# Side-chain swaps in a minibinder against a methyltransferase

The target is a class I SAM-dependent methyltransferase from Bacillaceae, possibly one domain of the full protein. Its site combines helical surfaces from near both ends of the chain with neighbouring loops. All structures here are modelled, and every effect on binding is predicted from them rather than measured.

Target sequence: MESTYLNCLALFGVGGAHPGGLNLTRRILSREKMDASTKVLDVGCGTGQTSAFISKQYQCHVTALDYNKIMLEKAKKRFHSMNLQIETQYGTAENLPFGNDTFDFILSESVTAFTDVSKSVPEYKRVLKPDGVLLAIEMMRETDVSEKQMKEILDFYGVKQLLNEQEWRTNFEKAGFEQIEVEKVELRPDIHKVDVSNDYSLSKQIDPSFYKIFEKHHHLSILYKDILGCGIFRCSV

Starting binder, 78 residues: SDKPIYGFLRFILAGASSRESAGQAVDLFAEHFEDQKSNFSDPPLIYSKIDRSKKLVANAEGMPVDDIIARVDAILDD

Folding the sequences together gives this model.
């Protein structure tokens, strides 16, 4: 199902739309052993900022997957302009077009929360090597919410559910992950979110109604600041 | 009304963690507006708010970024 919010991000070329941005992702990746033999899947790659960073910094074999064709075209353009040999793949996290035991790492930057997690998380486990690691930065619910609040959040973002920490853990465990490390994102002044996509400016006119999507997102982020949180999940066997 | 365009600036500005990145957010918004300006009824007003925001950020050395964001938001609401 196509999310109006996600379509808005794609049309505007927004990259790094999770708390902590690329700086947080760099910190998470620095704790992992990555080298030229490492195979990484960037699921929901967006404009390719993170995929490009991983390829340049660690010389990994990166596959960049996105369901949104606009995002993937922007990513291809970035990789070409940087002379990076990154495989691009159109596809959905809920049915990954890869064989079993393919990747050493999967990175999900605020993508899995927008999927049917009962389908996507098992797919991550399937395509990961037995000693592979899932690194996920995902929206999560910090407090109980009323039915009305839940409906408003789900309807606007186009997500199927807003999971709390334990519900995330349960989904990872059901898929066969045994070691699940969770770190909550602290929004501090020194966490930089500067890496807005250089390709955000589209050559075509944008329907002005999309600006109202950003306005509503801003309103909801303030209204629900104590409910909407973000978790960093490191999942392995 | 042209006011909804500022939702995009608010979105990218919310991610700023320094005066420098707040300035980059305003610059990015200005570039976006330049590409899309024919969609709007009062471009001079939008240019004016961009210019005021740029001057605010340039003069905000030492100011906490959350205060910079709040002051830009006030310009957009003016």
């Amino acid at each position: 199902m196509e999310s109006t919010y996600l379509n808005c991000l794609a049309l505007f070329g927004v990259g790094g739309a999770h708390p902590g941005g690329l700086n947080l992702t760099r910190r998470i990746l620095s704790r992992e052993k990555m080298d030229a033999s490492t195979k990484v899947l960037d699921v929901g790659c967006g404009t390719g900022q993170t995929s490009a960073f991983i390829s340049k910094q660690y010389q990994c074999h990166v596959t960049a997957l996105d369901y949104n064709k606009i995002m993937l075209e922007k990513a291809k353009k970035r990789f070409h302009s940087m002379n990076l040999q990154i495989e691009t793949q159109y596809g959905t996290a809920e049915n990954l077009p890869f064989g079993n035991d393919t990747f050493d790492f999967i990175l999900s930057e605020s993508v899995t929360a927008f999927t049917d997690v009962s389908k996507s998380v098992p797919e991550y486990k399937r395509v990961l090597k037995p000693d592979g690691v899932l690194l996920a930065i995902e929206m999560m619910r910090e407090t109980d919410v009323s039915e009305k609040q839940m409906k408003e959040i789900l309807d606007f973002y186009g997500v199927k559910q807003l999971l709390n920490e334990q519900e995330w853990r349960t989904n990872f465990e059901k898929a066969g992950f045994e070691q699940i490390e969770v770190e909550k994102v602290e929004l501090r002044p020194d966490i930089h979110k500067v890496d807005v996509s250089n390709d955000y400016s589209l050559s075509k006119q944008i329907d002005p109604s999309f600006y109202k999507i950003f306005e509503k997102h801003h309103h909801l982020s303030i209204l629900y600041k104590d409910i909407l949180g973000c978790g960093i999940f490191r999942c392995s066997v | 009304s042209d006011k909804p365009i500022y939702g995009f600036l608010r979105f990218i500005l919310a991610g700023a963690s320094s005066r420098e990145s707040a300035g980059q957010a305003v610059d990015l918004f200005a570039e976006h507006f330049e590409d899309q300006k024919s969609n709007f009824s009062d471009p001079p007003l939008i240019y004016s708010k961009i210019d005021r925001s740029k001057k605010l950020v340039a003069n905000a050395e030492g100011m906490p970024v959350d205060d910079i964001i709040a002051r830009v938001d006030a310009i957009l609401d003016d």

The binder meets the site with its first two helices. It serves as the initial working design, and each variant makes swaps in whichever working design is current.

## 1. Positions 7 and 17

This variant has tyrosine in place of Gly7 in helix 1 and glycine in place of Ser17 in a loop. Gly7 only grazes target Tyr211, Phe214 and Glu215, while Ser17 brushes target Pro189.

Carrying both swaps, the binder is predicted to be far stronger, and it becomes the working design. Tyr7 lies against target Phe214, Glu215 and His218, Gly17 skims target Lys193, and binder Asn39 gains target Pro208. The ring probably covers surface that glycine leaves bare, though the two swaps are not separated.

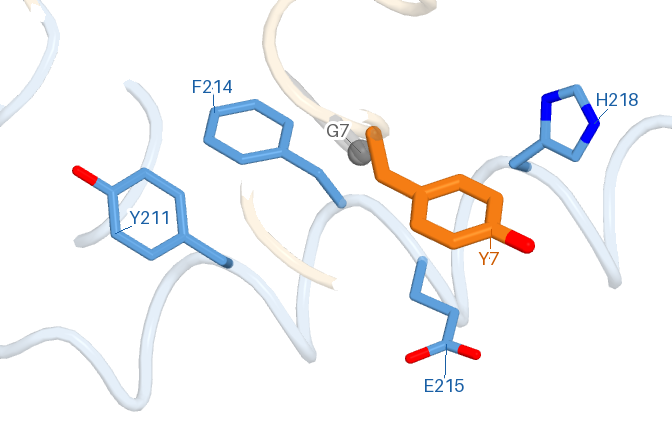
Tyrosine in place of Gly7 near target Tyr211, Phe214, Glu215 and His218, with the old residue gray, the new one orange and the target blue. Dashes in these pictures mark polar contacts in a single prediction; the text counts only contacts that most of the models share.

## 2. Positions 7 and 39

Glycine goes in place of Tyr7, which rests on target Phe214, Glu215 and His218, and isoleucine in place of Asn39, which meets target Pro208 from helix 2.

The change seems to hurt predicted binding and is dropped. Ile39 still meets Pro208, but Gly7 hardly reaches Phe214 and Glu215, making the missing ring the likelier cause.

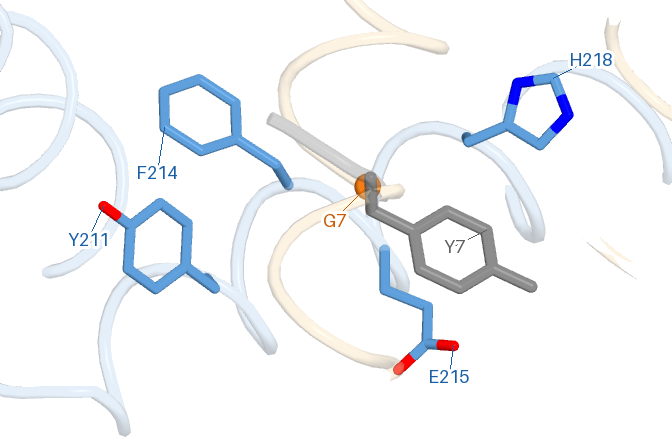
Glycine in place of Tyr7, beside target Phe214, Glu215 and His218.

## 3. Positions 7 and 66

The swaps are serine in place of Tyr7, over that same target patch, and glutamate in place of Asp66, a helix 4 residue without lasting target contact.

Versus the working design, this variant is predicted to be much the weaker binder and is set aside. Ser7 hydrogen-bonds to the backbone of target Tyr211 and touches Phe214 and Glu215, but misses His218. Binder Pro4 loses target Tyr211 and Lys212, and Glu66 stays unengaged. A hydrogen bond apparently cannot replace a broad aromatic face.

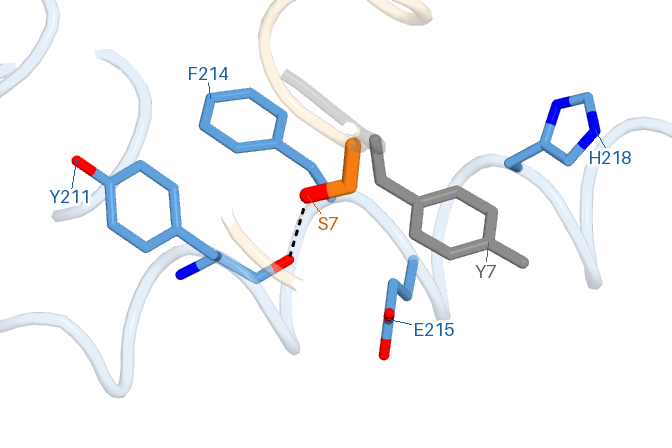
Serine in place of Tyr7, beside target Tyr211, Phe214, Glu215 and His218.

## 4. Positions 12 and 21

Leucine stands in place of Ile12, which leans on target Tyr200 from helix 1, and glutamate in place of Ser21, which brushes target Asp195 and Val196 from helix 2.

Carrying these, the binder is expected to bind about as well as the working design, which stays. Leu12 only skims target Val194, and Glu21 finds no partner. Binder Gln36 gains target Ile206, while binder Phe8 and Phe11 lose target Leu202 and Tyr200 respectively. Gains and losses may cancel.

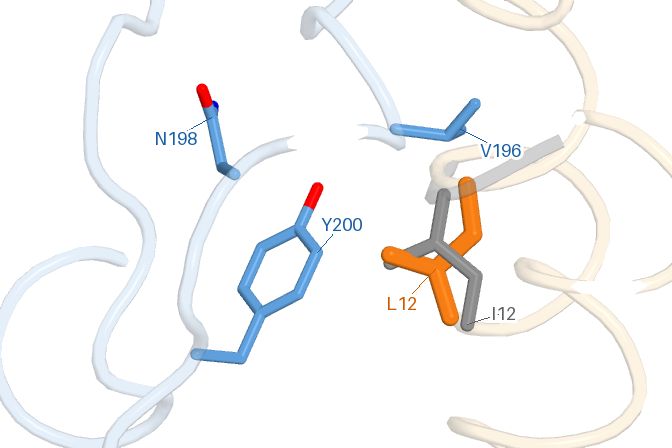
Leucine in place of Ile12, with target Val196, Asn198 and Tyr200.

## 5. Positions 10 and 25

This variant puts asparagine in place of Arg10 in helix 1 and leucine in place of Ala25 in helix 2. Arg10 just reaches target His218, and Ala25 has no persistent target contact.

In the model, the change seems to hurt badly, so it is dropped. Leu25 settles against target Val196 and Tyr200, Asn10 holds no target contact, and binder Phe11 loses Tyr200. Leucine may crowd that region, or asparagine, a poor helix former, may unsettle helix 1.

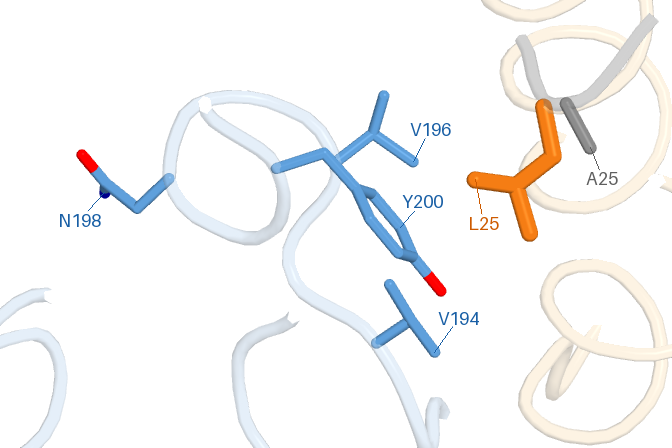
Leucine in place of Ala25, with target Val194, Val196, Asn198 and Tyr200.

## 6. Positions 12 and 40

Threonine goes in place of Ile12, next to target Tyr200, and aspartate in place of Phe40, a loop residue lying on target Tyr211.

Versus the working design, the variant is computed to be far weaker and is discarded. Thr12 keeps Tyr200, but Asp40 leaves Tyr211. Binder Asn39 loses target Pro208, and binder Asp2 sits near the like charge of target Glu215. Trading an aromatic contact for a charge is a plausible cause, although the polar threonine may contribute.

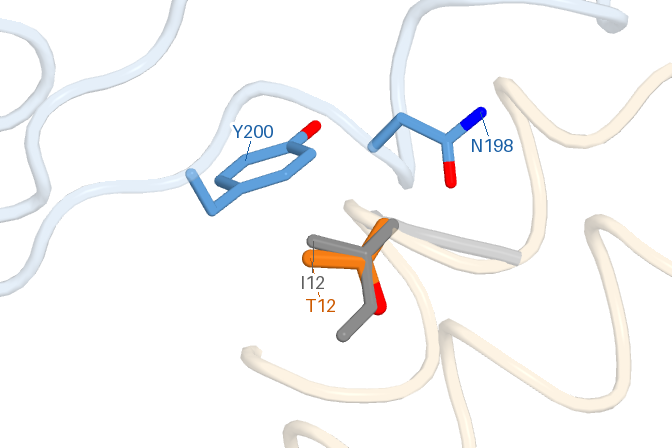
Threonine in place of Ile12, with target Asn198 and Tyr200.

## 7. Positions 7 and 12

Here phenylalanine is in place of Tyr7, which covers target Phe214, Glu215 and His218, and valine in place of Ile12, which touches target Tyr200.

Carrying both, the binder is predicted to be about equal to the working design, so neither is kept. Each new residue retains the old partners, suggesting that the ring at position 7 matters more than its hydroxyl.

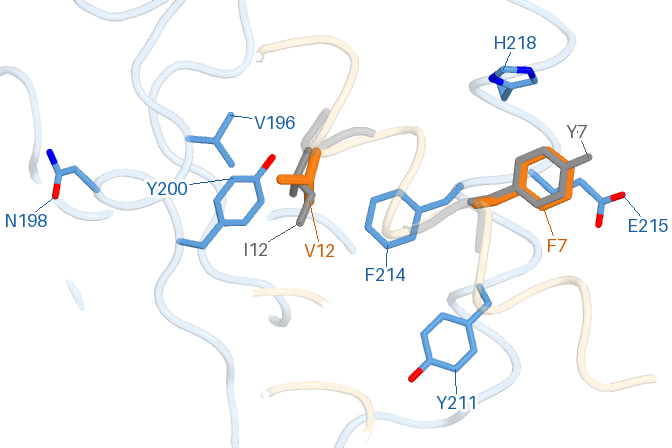
Phenylalanine in place of Tyr7 and valine in place of Ile12, with target Tyr200, Phe214, Glu215 and His218.

## 8. Position 11

The single swap is leucine in place of Phe11, a helix 1 residue nestled among target Leu9, Val14, Tyr200, Phe214 and His217.

The change seems to hurt modelled binding greatly and is rejected. Leu11 keeps only Phe214. Hydrophobicity alone looks insufficient here, as leucine lacks the reach and flat face of the ring.

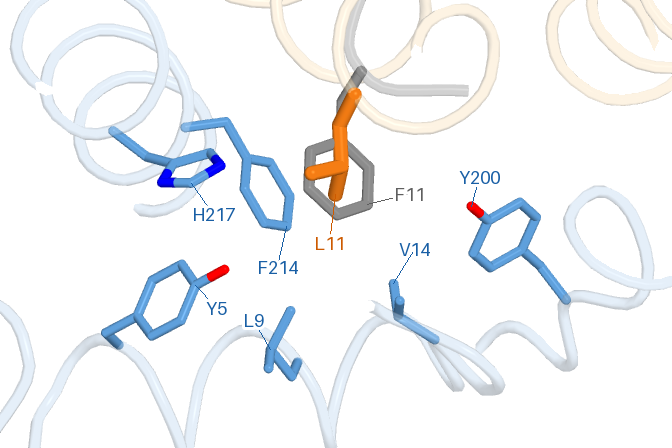
Leucine in place of Phe11, with target Leu9, Val14, Tyr200, Phe214 and His217.

## 9. Positions 11 and 40

Valine goes in place of Phe11, in that same pocket, and tyrosine in place of Phe40, against target Tyr211.

Versus the working design, this variant is expected to be far weaker and is not kept. The model cannot place the binder reliably, so no new contacts can be read. Given the leucine result, the still smaller valine is the main suspect.

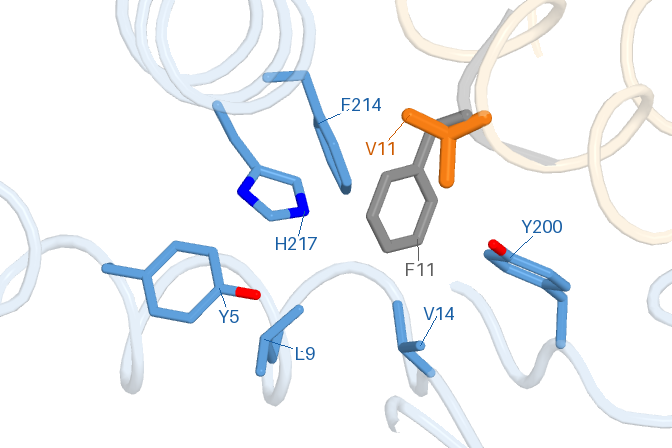
Valine in place of Phe11, with target Leu9, Val14, Tyr200, Phe214 and His217.

## 10. Positions 8 and 21

The variant has tryptophan in place of Phe8 and valine in place of Ser21. From helix 1, Phe8 presses on target Phe12, Leu202, Tyr211 and Phe214, while Ser21 grazes target Asp195 and Val196.

Carrying these swaps, the binder is modelled as about as strong as the working design, which stands. Trp8 exchanges target Leu202 for Val14, Val21 has no stable target contact, and binder Phe11 loses target Tyr200. Position 8 appears to accept a larger ring without clear benefit.

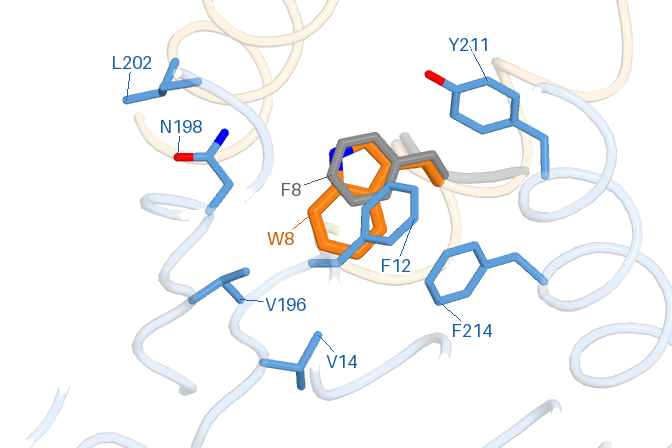
Tryptophan in place of Phe8, with target Phe12, Val14, Leu202, Tyr211 and Phe214.

## 11. Position 12

Methionine goes in place of Ile12, whose target partner is Tyr200.

The swap seems to help predicted binding and joins the working design. Met12 also rests on Tyr200, and binder Leu28 now reaches target Leu202. A long, flexible, unbranched side chain may let the surrounding residues fit more closely.

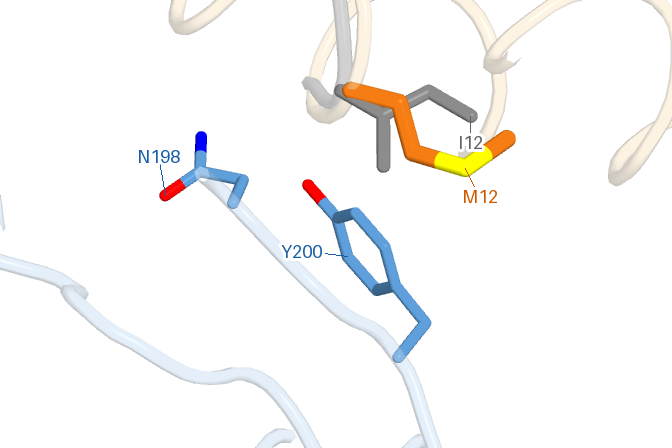
Methionine in place of Ile12, with target Asn198 and Tyr200.

## 12. Positions 1 and 39

Aspartate stands in place of Ser1, at the chain's start and without lasting target contact, and phenylalanine in place of Asn39, beside target Pro208.

Versus the working design, this variant is predicted to be the stronger binder, and both swaps carry forward. Phe39 spans target Gln205 and Pro208. Binder Asp35 now lies against target Lys204 and forms hydrogen bonds with Gln205. Asp1 remains unengaged, so the ring steadying this edge is the likelier explanation, though it is not tested alone.

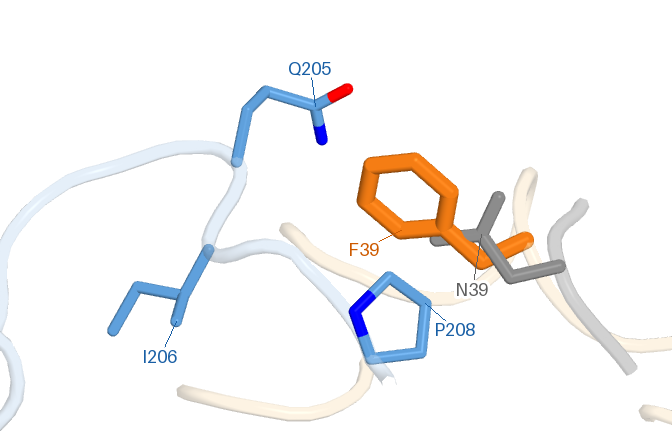
Phenylalanine in place of Asn39, with target Gln205, Ile206 and Pro208.

## 13. Position 15

Serine goes in place of Gly15, a helix 1 residue with no regular target partner.

Carrying serine, the binder is expected to be much the same as the working design, so glycine stays. Ser15 brushes target Val194, Val196 and Tyr200, probably too lightly to matter.

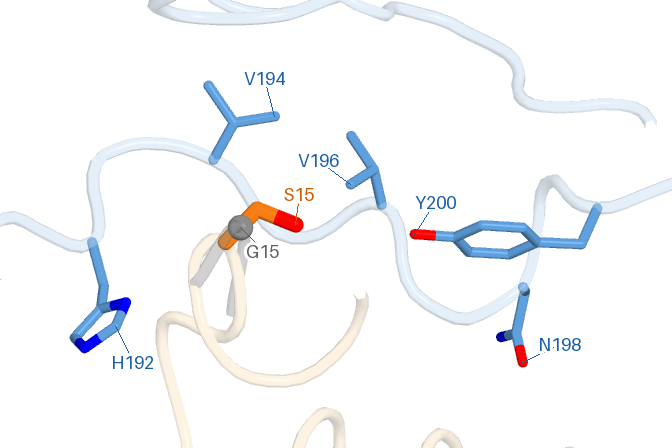
Serine in place of Gly15, with target Val194, Val196 and Tyr200.

## 14. Positions 8 and 16

The swaps are threonine in place of Phe8 and glycine in place of Ala16. Phe8 currently contacts target Phe12, Tyr200, Leu202, Tyr211 and Phe214, while Ala16, in a loop, has no firm target contact.

The change seems to hurt computed binding severely and is dropped. Thr8 retains only Phe12 and Tyr211, and Gly16 adds no contact. Binder Phe11 gains target Leu9, but binder Asp35 loses target Lys204 and Gln205. The small, polar threonine probably leaves a hydrophobic hollow underfilled.

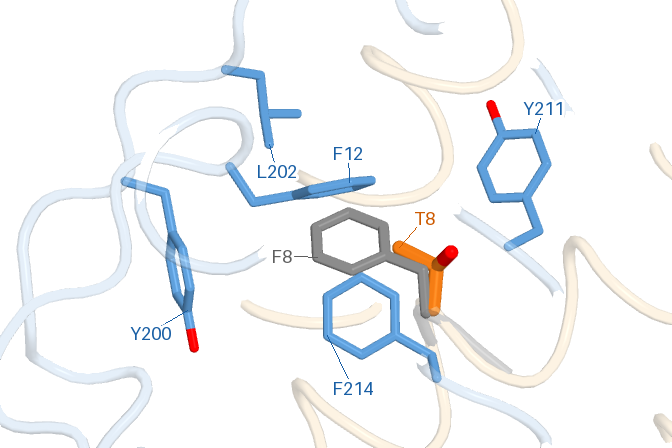
Threonine in place of Phe8, with target Phe12, Tyr200, Leu202, Tyr211 and Phe214.

## 15. Position 12

Leucine goes in place of Met12, which lies on target Tyr200.

Versus the working design, the leucine variant is predicted to be weaker, so methionine stays. Leu12 also touches Tyr200, so the contacts do not explain the difference.

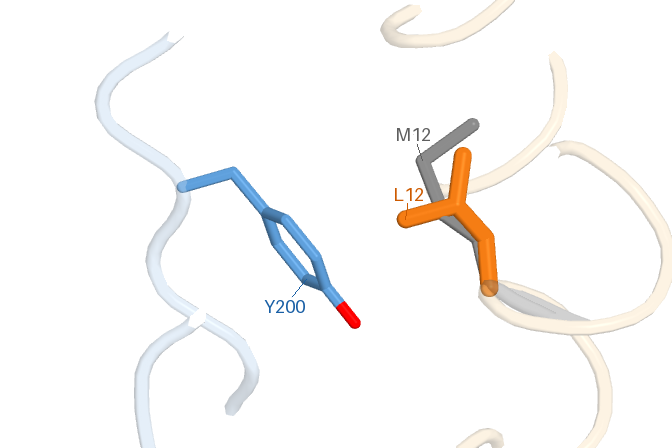
Leucine in place of Met12, with target Tyr200.

## What this target wants

The best design is variant 12, predicted to bind far better than the start. It carries Asp1, Tyr7, Met12, Gly17 and Phe39.

Final sequence: DDKPIYYFLRFMLAGAGSRESAGQAVDLFAEHFEDQKSFFSDPPLIYSKIDRSKKLVANAEGMPVDDIIARVDAILDD

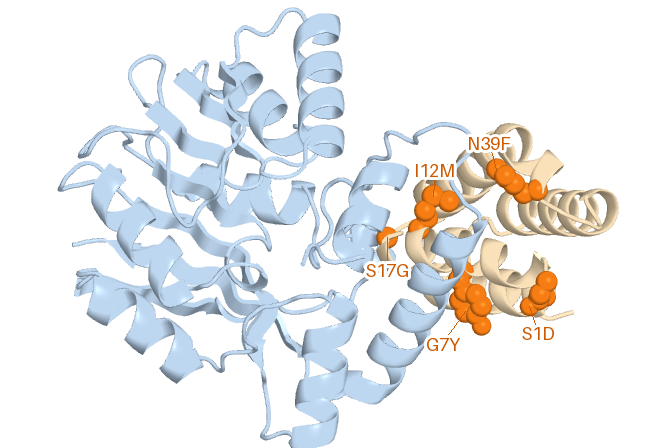
The final complex, with the target pale blue, the binder pale orange and side chains that differ from the start as orange spheres.

The predictions favor aromatic rings at binder positions 7, 8 and 11, facing the target's own aromatic surface around Phe214. Tyrosine or phenylalanine suits position 7, phenylalanine or tryptophan suits position 8, and phenylalanine is the best residue tried at position 11. At position 12, methionine is preferred to isoleucine or leucine.

Further along, binder His32, Asp35 and Gln36 supply hydrogen bonds, though none is varied. Paired swaps suggest keeping phenylalanine at position 39, against target Gln205 and Pro208, and at position 40, against target Tyr211.

The predictions argue against smaller, non-aromatic residues at positions 7, 8 and 11 and, less certainly, against aspartate at 40 or the pairing of asparagine at 10 with leucine at 25.